User: The target is a helix-turn-helix type 11 domain-containing protein from candidate division MSBL1.

Target sequence: MKKRQILNALKNADKPLTIKELSEETDISISSLRMDLYRLQEEGEVESREEQGDLRWKIKVSTSIEEKYEKMSKNIHRD

Starting nanobody: QVQLQESGGGLVQPGGSLRLSCAASGFTSDIEFMRWYRQAPGEEREFVAFIDWNGGYKNYADSVKGRFTISRDNGKNTLYLQMNSLKPEDTAVYFCVARDLYLNDSWGQGTQVTVSS

Modelled complex:
């Protein structure tokens, strides 16, 4: 699995990407990319939403845990 | 090719419930997502519900939120629509649709739901 390449493409995008757009950005085949994306979603790294008739992917923003960490202003998030 | 067949439609009183099924066959591993649409006589087709490949993401039309639930059966390639608190406005032919990874849509033949007061 090409986890780092996928996450970097999603982080560098200014908007959520379709699997086709992500395939073009990473040069990973669509069939392989589907498996990696659903694995990353299960691991809590990415999420998907339906937008304008397509399924789009982005880096997952944590929920209440992210809000707690933002309030603490931890040094790990200041690198 | 994906082939779709709906079932489970029928006649029901207002406030009643139905569960629609959509059996998928053929190259079902190529499916990216599935939807339910409906069409009443003289109306355009209306989006009802959306589900992604593994069921991790779902979405609904505002008119059915809280009443309808889309789901799929693991490994059986069957899509469901649980319809609760049915209203006369829900009367329509209901279609399941699959979009594959190559942007092809496959449609079922439809199943009639009639909510009669």
């Amino acid at each position: 699995m090409k986890k780092r390449q996928i996450l970097n493409a999603l982080k560098n995008a200014d908007k959520p990407l379709t699997i086709k757009e992500l395939s073009e950005e990473t040069d990973i085949s669509i069939s392989s990319l589907r498996m990696d994306l659903y694995r990353l979603q299960e691991e809590g790294e990415v999420e998907s939403r339906e937008e304008q008739g397509d399924l789009r992917w982005k880096i997952k923003v944590s929920t209440s845990i992210e809000e707690k960490y933002e309030k603490m202003s931890k040094n790990i998030h200041r690198d | 090719q994906v082939q779709l067949q709906e079932s489970g439609g029928g006649l029901v009183q207002p406030g009643g419930s139905l569960r629609l099924s959509c059996a998928a066959s053929g190259f079902t591993s190529d499916i990216e997502f599935m939807r339910w649409y409906r069409q009443a006589p003289g109306e355009e087709r209306e989006f009802v519900a959306f589900i992604d490949w593994n069921g991790g993401y779902k979405n609904y039309a505002d008119s059915v939120k809280g009443r309808f639930t889309i789901s799929r059966d693991n490994g059986k390639n069957t899509l469901y629509l649980q319809m609760n608190s049915l209203k006369p406005e829900d009367t329509a032919v209901y279609f399941c649709v699959a979009r594959d990874l190559y942007l092809n849509d496959s449609w079922g033949q439809g199943t009639q739901v009639t909510v009669s007061s």

All the structures and binding effects discussed here are computed, not measured.

Quick sanity check on the binder swaps F33->L and Y57->R, numbered sequentially along the chain: predicted gain, loss, or wash?

Advisor: A predicted loss, so the starting design stays. These swaps shrink an aromatic side chain in CDR1 and add a positive charge in CDR2. Neither design docks reliably, so contacts cannot explain the drop, and neither swap can be singled out.

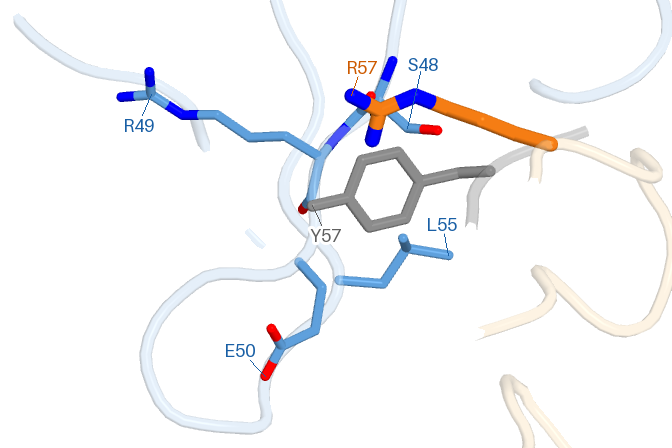
Binder swap Y57->R near target S48, R49, E50 and L55, with the old side chain gray, the new one orange and target residues blue. In every panel, a dashed line is a polar contact in that particular model; only those that persist from model to model count as bonds in the text.

User: Tell me whether I31->V affects how the binder is predicted to bind.

Advisor: It doesn't appear to, and I31 stays. Valine trims one carbon from this CDR1 side chain, and the binder's placement is uncertain with either residue.

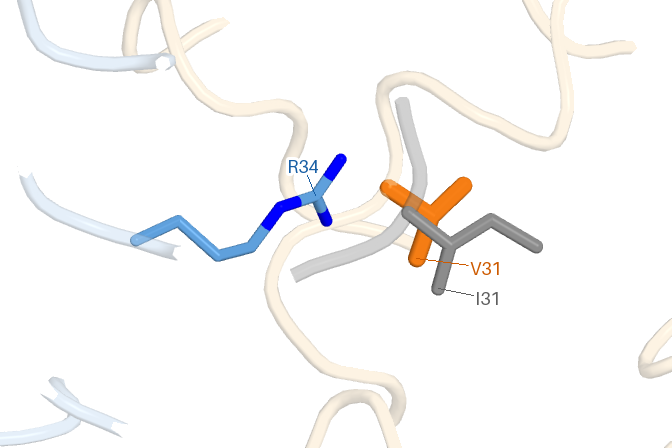
Binder swap I31->V, shown with target R34.

User: I'd welcome your opinion on whether R99->Y pushes predicted affinity up or down.

Advisor: Down, so R99 is kept. The swap replaces a positive charge in CDR3 with a neutral aromatic ring. The charge may matter, but neither model is dependable enough to show why.

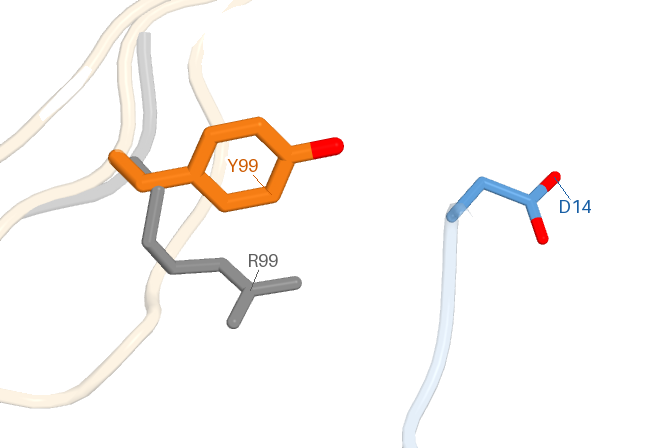
Binder swap R99->Y with target D14, the old binder overlaid on the new pose.

User: Quick check on Y57->Q: gain, loss, or wash in the model?

Advisor: A predicted wash, so Y57 stays. With tyrosine the binder has no settled placement, while the smaller, polar glutamine just grazes target strand residues S48 and R49. That light contact brings no apparent benefit.

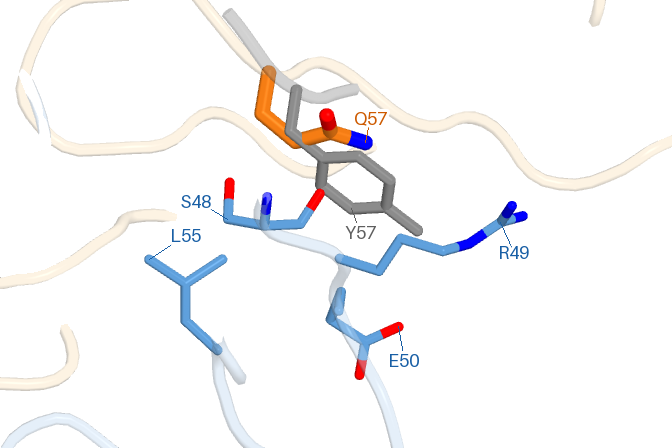
Binder swap Y57->Q beside target S48, R49, E50 and L55.

User: Tell me whether D52->L affects modelled binding.

Advisor: It seems to: predicted binding improves greatly, and this becomes the best design so far. The binder now docks convincingly, with L52 in CDR2 lightly touching target Y38 and L55. So little contact hardly explains so large a gain. Removing the aspartate may matter more, since burying a charge beside these largely hydrophobic side chains would be costly.

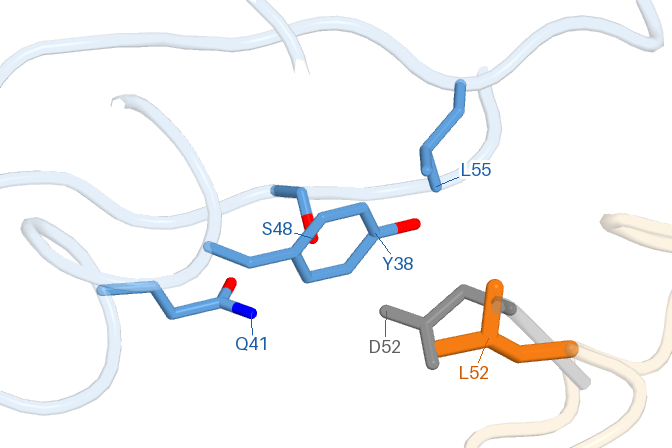
Binder swap D52->L among target Y38, Q41, S48 and L55.

User: What's your opinion on E32->Q with F33->V: expected affinity up or down?

Advisor: Sharply down in the prediction, and both are dropped. In the best design so far, binder E32 forms a salt bridge with target R34, and its CDR1 neighbor F33 rests against target D54 and L55. Glutamine lacks the charge, valine lacks the ring's reach, and the variant no longer docks reliably. Either swap could be responsible.

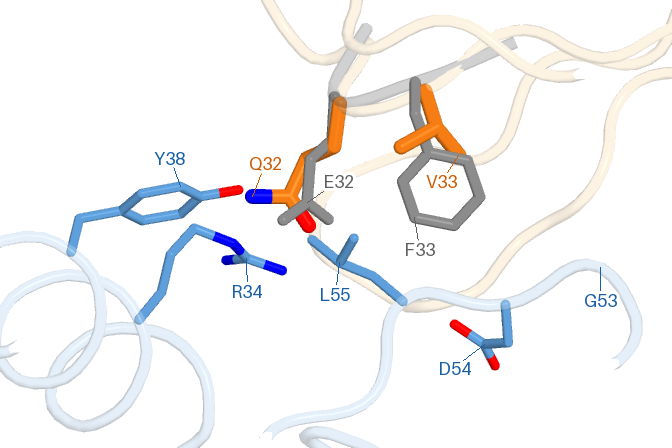
Binder swaps E32->Q and F33->V, overlaid on the earlier pose with target R34, Y38, G53, D54 and L55.

User: Quick sanity check on F33->L plus N59->V: predicted gain, loss, or wash?

Advisor: A large predicted loss, so neither is kept. Leucine replaces the ring lying against target D54 and L55, while valine cannot make the hydrogen bond that N59, in the binder's CDR2, offers target E50. The placement becomes uncertain, and the two effects cannot be separated.

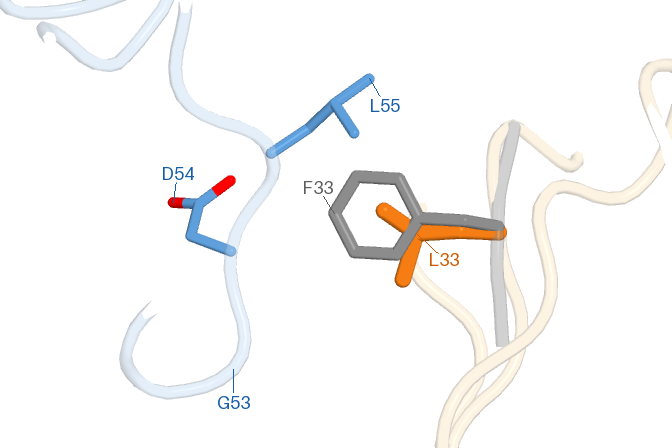
Binder swap F33->L, overlaid on the earlier pose with target G53, D54 and L55.

User: Tell me whether F50->Y changes the computed binding.

Advisor: It seems to: predicted binding weakens greatly, and F50 stays. This CDR2 ring sits against target E50 and L55. Tyrosine keeps those contacts and adds hydrogen bonds to target S48 and its backbone, but the binder shifts. Binder Y37 gains hydrogen bonds to target E50 and the G53 backbone, and binder L52 settles against target Y38. Meanwhile binder F33, R35 and Y57 lose their packing with target D54, G53 and R49, respectively.

The contacts alone don't explain the drop. Perhaps the extra hydroxyl crowds the site, or its new bonds fail to repay the cost of shedding water.

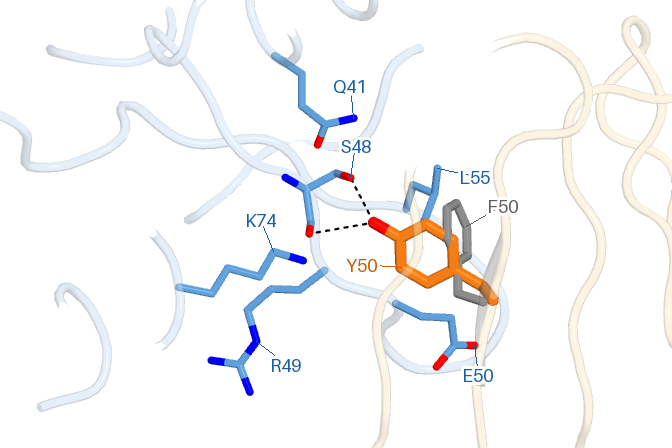
Binder swap F50->Y with target Q41, S48, R49, E50, L55 and K74, the old binder overlaid on the new pose.

User: I'd welcome your view on whether G55->V with L101->F moves predicted affinity up or down.

Advisor: Up, and both carry forward into the best design so far. In CDR2, binder G55 has no lasting target contact, whereas valine brushes target Y38. In CDR3, F101 keeps the leucine's backbone hydrogen bond and packing with target R34, and an aromatic ring can suit an arginine neighbor.

The binder also shifts. Its E32 now lies against target Y38, and its framework Y37 both packs against and hydrogen-bonds to target E50. The same F33, R35 and Y57 packing contacts disappear as with F50->Y, so losing them probably doesn't explain that variant's result alone. Neither swap here can take sole credit.

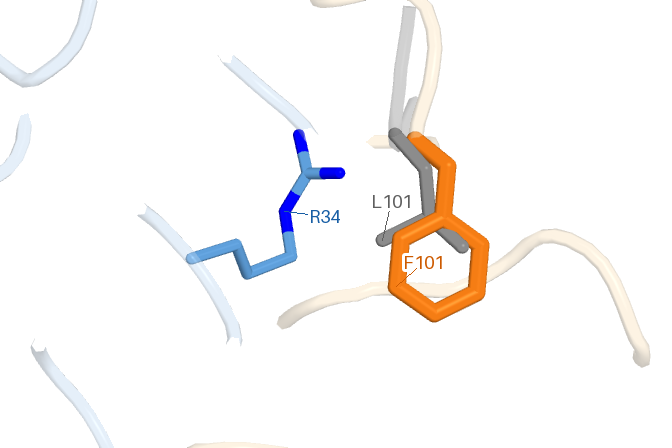
Binder swap L101->F beside target R34.

User: Quick check on F50->L: gain, loss, or wash in the prediction?

Advisor: A predicted gain, making this the best design so far. In the shifted pose, binder F50 lies against target S48, R49 and L55. Leucine keeps the contact with target L55 and trades the other two for target E50. Taken with the tyrosine result, this suggests that a compact, nonpolar side chain fits these target strands better than a bulky ring.

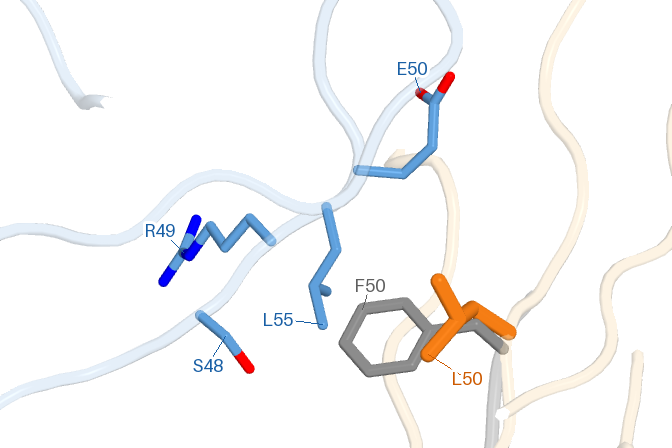
Binder swap F50->L against target S48, R49, E50 and L55.

User: Tell me whether F33->P with R35->H affects modelled binding.

Advisor: It seems to: predicted binding weakens sharply, and both are discarded. Binder F33 covers target L55, and R35, also in CDR1, hydrogen-bonds to the backbone of target G53. Proline removes the ring and constrains the backbone, while histidine has less reach than arginine. The variant has no reliable placement, and either change might be the cause.

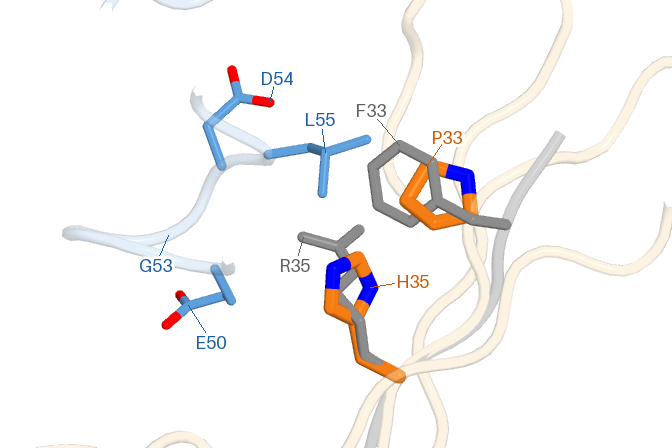
Binder swaps F33->P and R35->H, overlaid on the earlier pose with target E50, G53, D54 and L55.

User: In your opinion, does F33->Y push expected affinity up or down?

Advisor: Down in the prediction, so F33 stays. Tyrosine still rests on target L55, but binder R35 exchanges its hydrogen bond to the target G53 backbone for a salt bridge with target E50. Binder L103 also gains packing against target I19. The hydroxyl may disturb the arrangement around R35, and the new contacts apparently don't compensate.

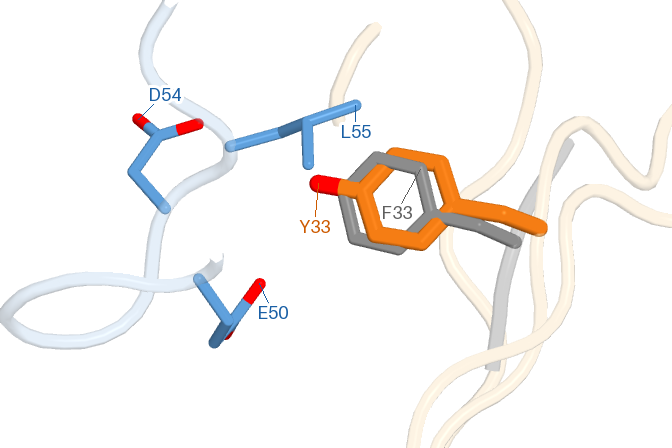
Binder swap F33->Y near target E50, D54 and L55.

User: Quick sanity check on L103->I: modelled gain, loss, or wash?

Advisor: A predicted wash, and L103 remains. This CDR3 leucine only skims target helix residues I19, K20, I30 and R34, and isoleucine skims all but R34. Such loose contact probably cannot distinguish two hydrophobic side chains of equal size.

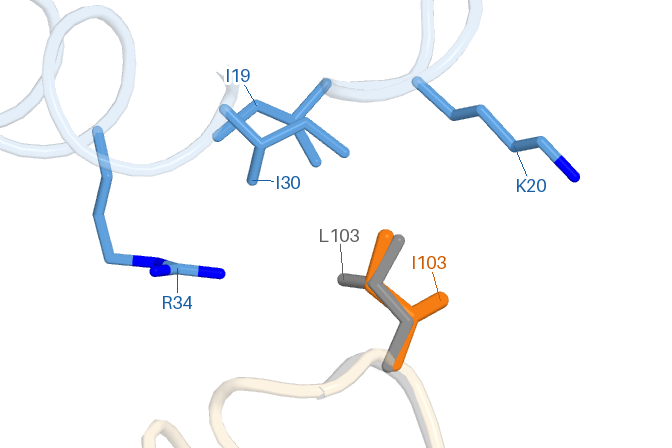
Binder swap L103->I near target I19, K20, I30 and R34.

User: Tell me whether F33->R affects predicted binding.

Advisor: It seems to: predicted binding falls steeply, so F33 is retained. A flexible, charged side chain replaces the ring on target L55, and the binder no longer docks convincingly. Since tyrosine also does worse, this spot appears to prefer a wholly nonpolar ring.

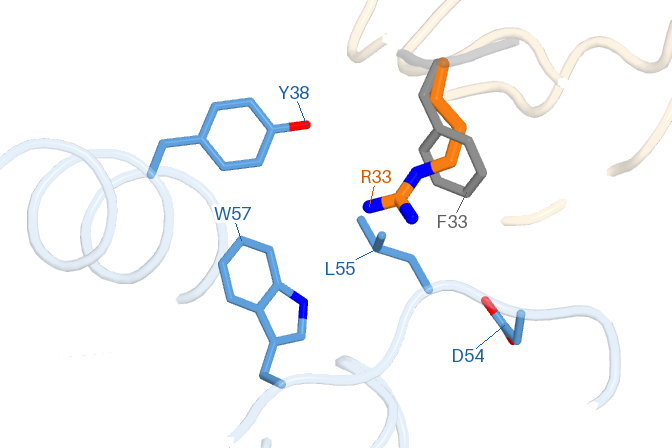
Binder swap F33->R, overlaid on the earlier pose with target Y38, D54, L55 and W57.

User: I'd welcome your opinion on whether N59->K sends computed affinity up or down.

Advisor: Far down in the prediction, and N59 stays. The asparagine now only grazes target S48, R49 and E50, yet with lysine the placement becomes uncertain. Those faint contacts don't account for the size of the loss. Lysine might be expected to pair with target E50, but it may be too long here, or be repelled by target R49.

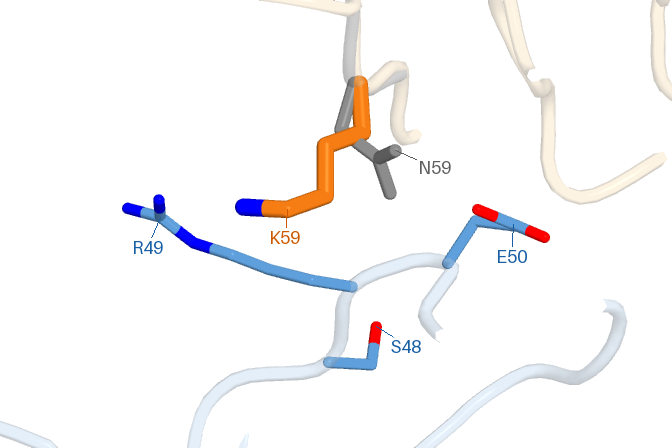
Binder swap N59->K, overlaid on the earlier pose with target S48, R49 and E50.

User: Quick check on Y57->T: predicted gain, loss, or wash?

Advisor: A predicted wash, so Y57 stays. The tyrosine leans on target helix residue Q41, which the shorter threonine hardly reaches, while binder V55 sits more snugly against target Y38. The changes may offset each other. Glutamine also makes little difference in the starting design, so the ring seems dispensable.

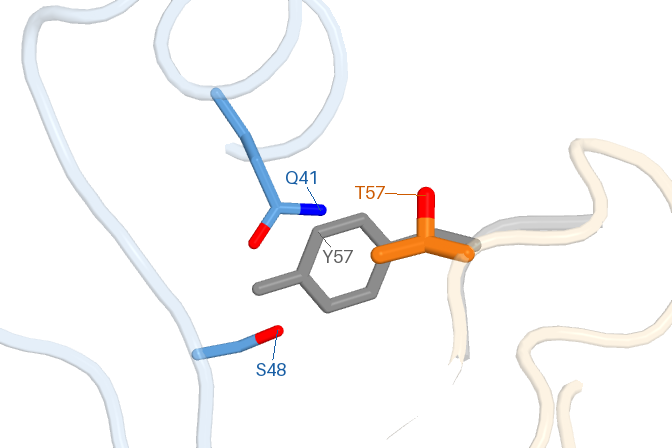
Binder swap Y57->T near target Q41 and S48.

User: Which design is best overall, and what does this target want from a binder?

Advisor: The best carries F50->L, D52->L, G55->V and L101->F. It is predicted to bind far better than the start, with a confidently modelled interface.

Final sequence: QVQLQESGGGLVQPGGSLRLSCAASGFTSDIEFMRWYRQAPGEEREFVALILWNVGYKNYADSVKGRFTISRDNGKNTLYLQMNSLKPEDTAVYFCVARDFYLNDSWGQGTQVTVSS

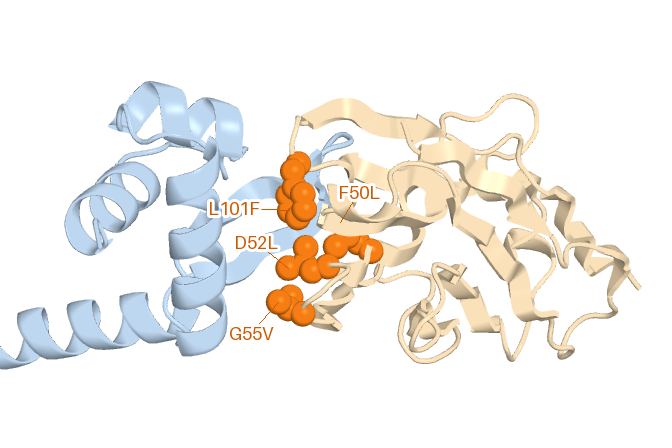
The whole final complex, with the target pale blue, the binder pale orange and side chains that differ from the start as orange spheres.

The predictions favor nonpolar side chains around target L55 and Y38. Binder F33 and the compact L50 cover target L55, and binder L52 meets target Y38. Replacing the aspartate at binder position 52 gives the largest predicted improvement. Binder V55 and F101 are favored as a pair, with F101 lying against target R34 and hydrogen-bonding to it through the backbone.

Polar contacts surround that patch. Binder E32 forms a salt bridge with target R34 and a hydrogen bond with target Y38. Binder R99 pairs with target D54, and binder R35 bonds to the target G53 backbone. From the binder's framework, Y37 hydrogen-bonds to target E50 and F47 packs against it. Of these binder residues, only R99 is swapped alone, so the case for the others rests mainly on their modelled contacts.

Binder positions 57 and 103 look tolerant of the single swaps tried. The predictions favor avoiding tyrosine at binder positions 33, 50 and 99, arginine at 33, aspartate at 52 and lysine at 59, even where a new hydrogen bond or salt bridge looks within reach.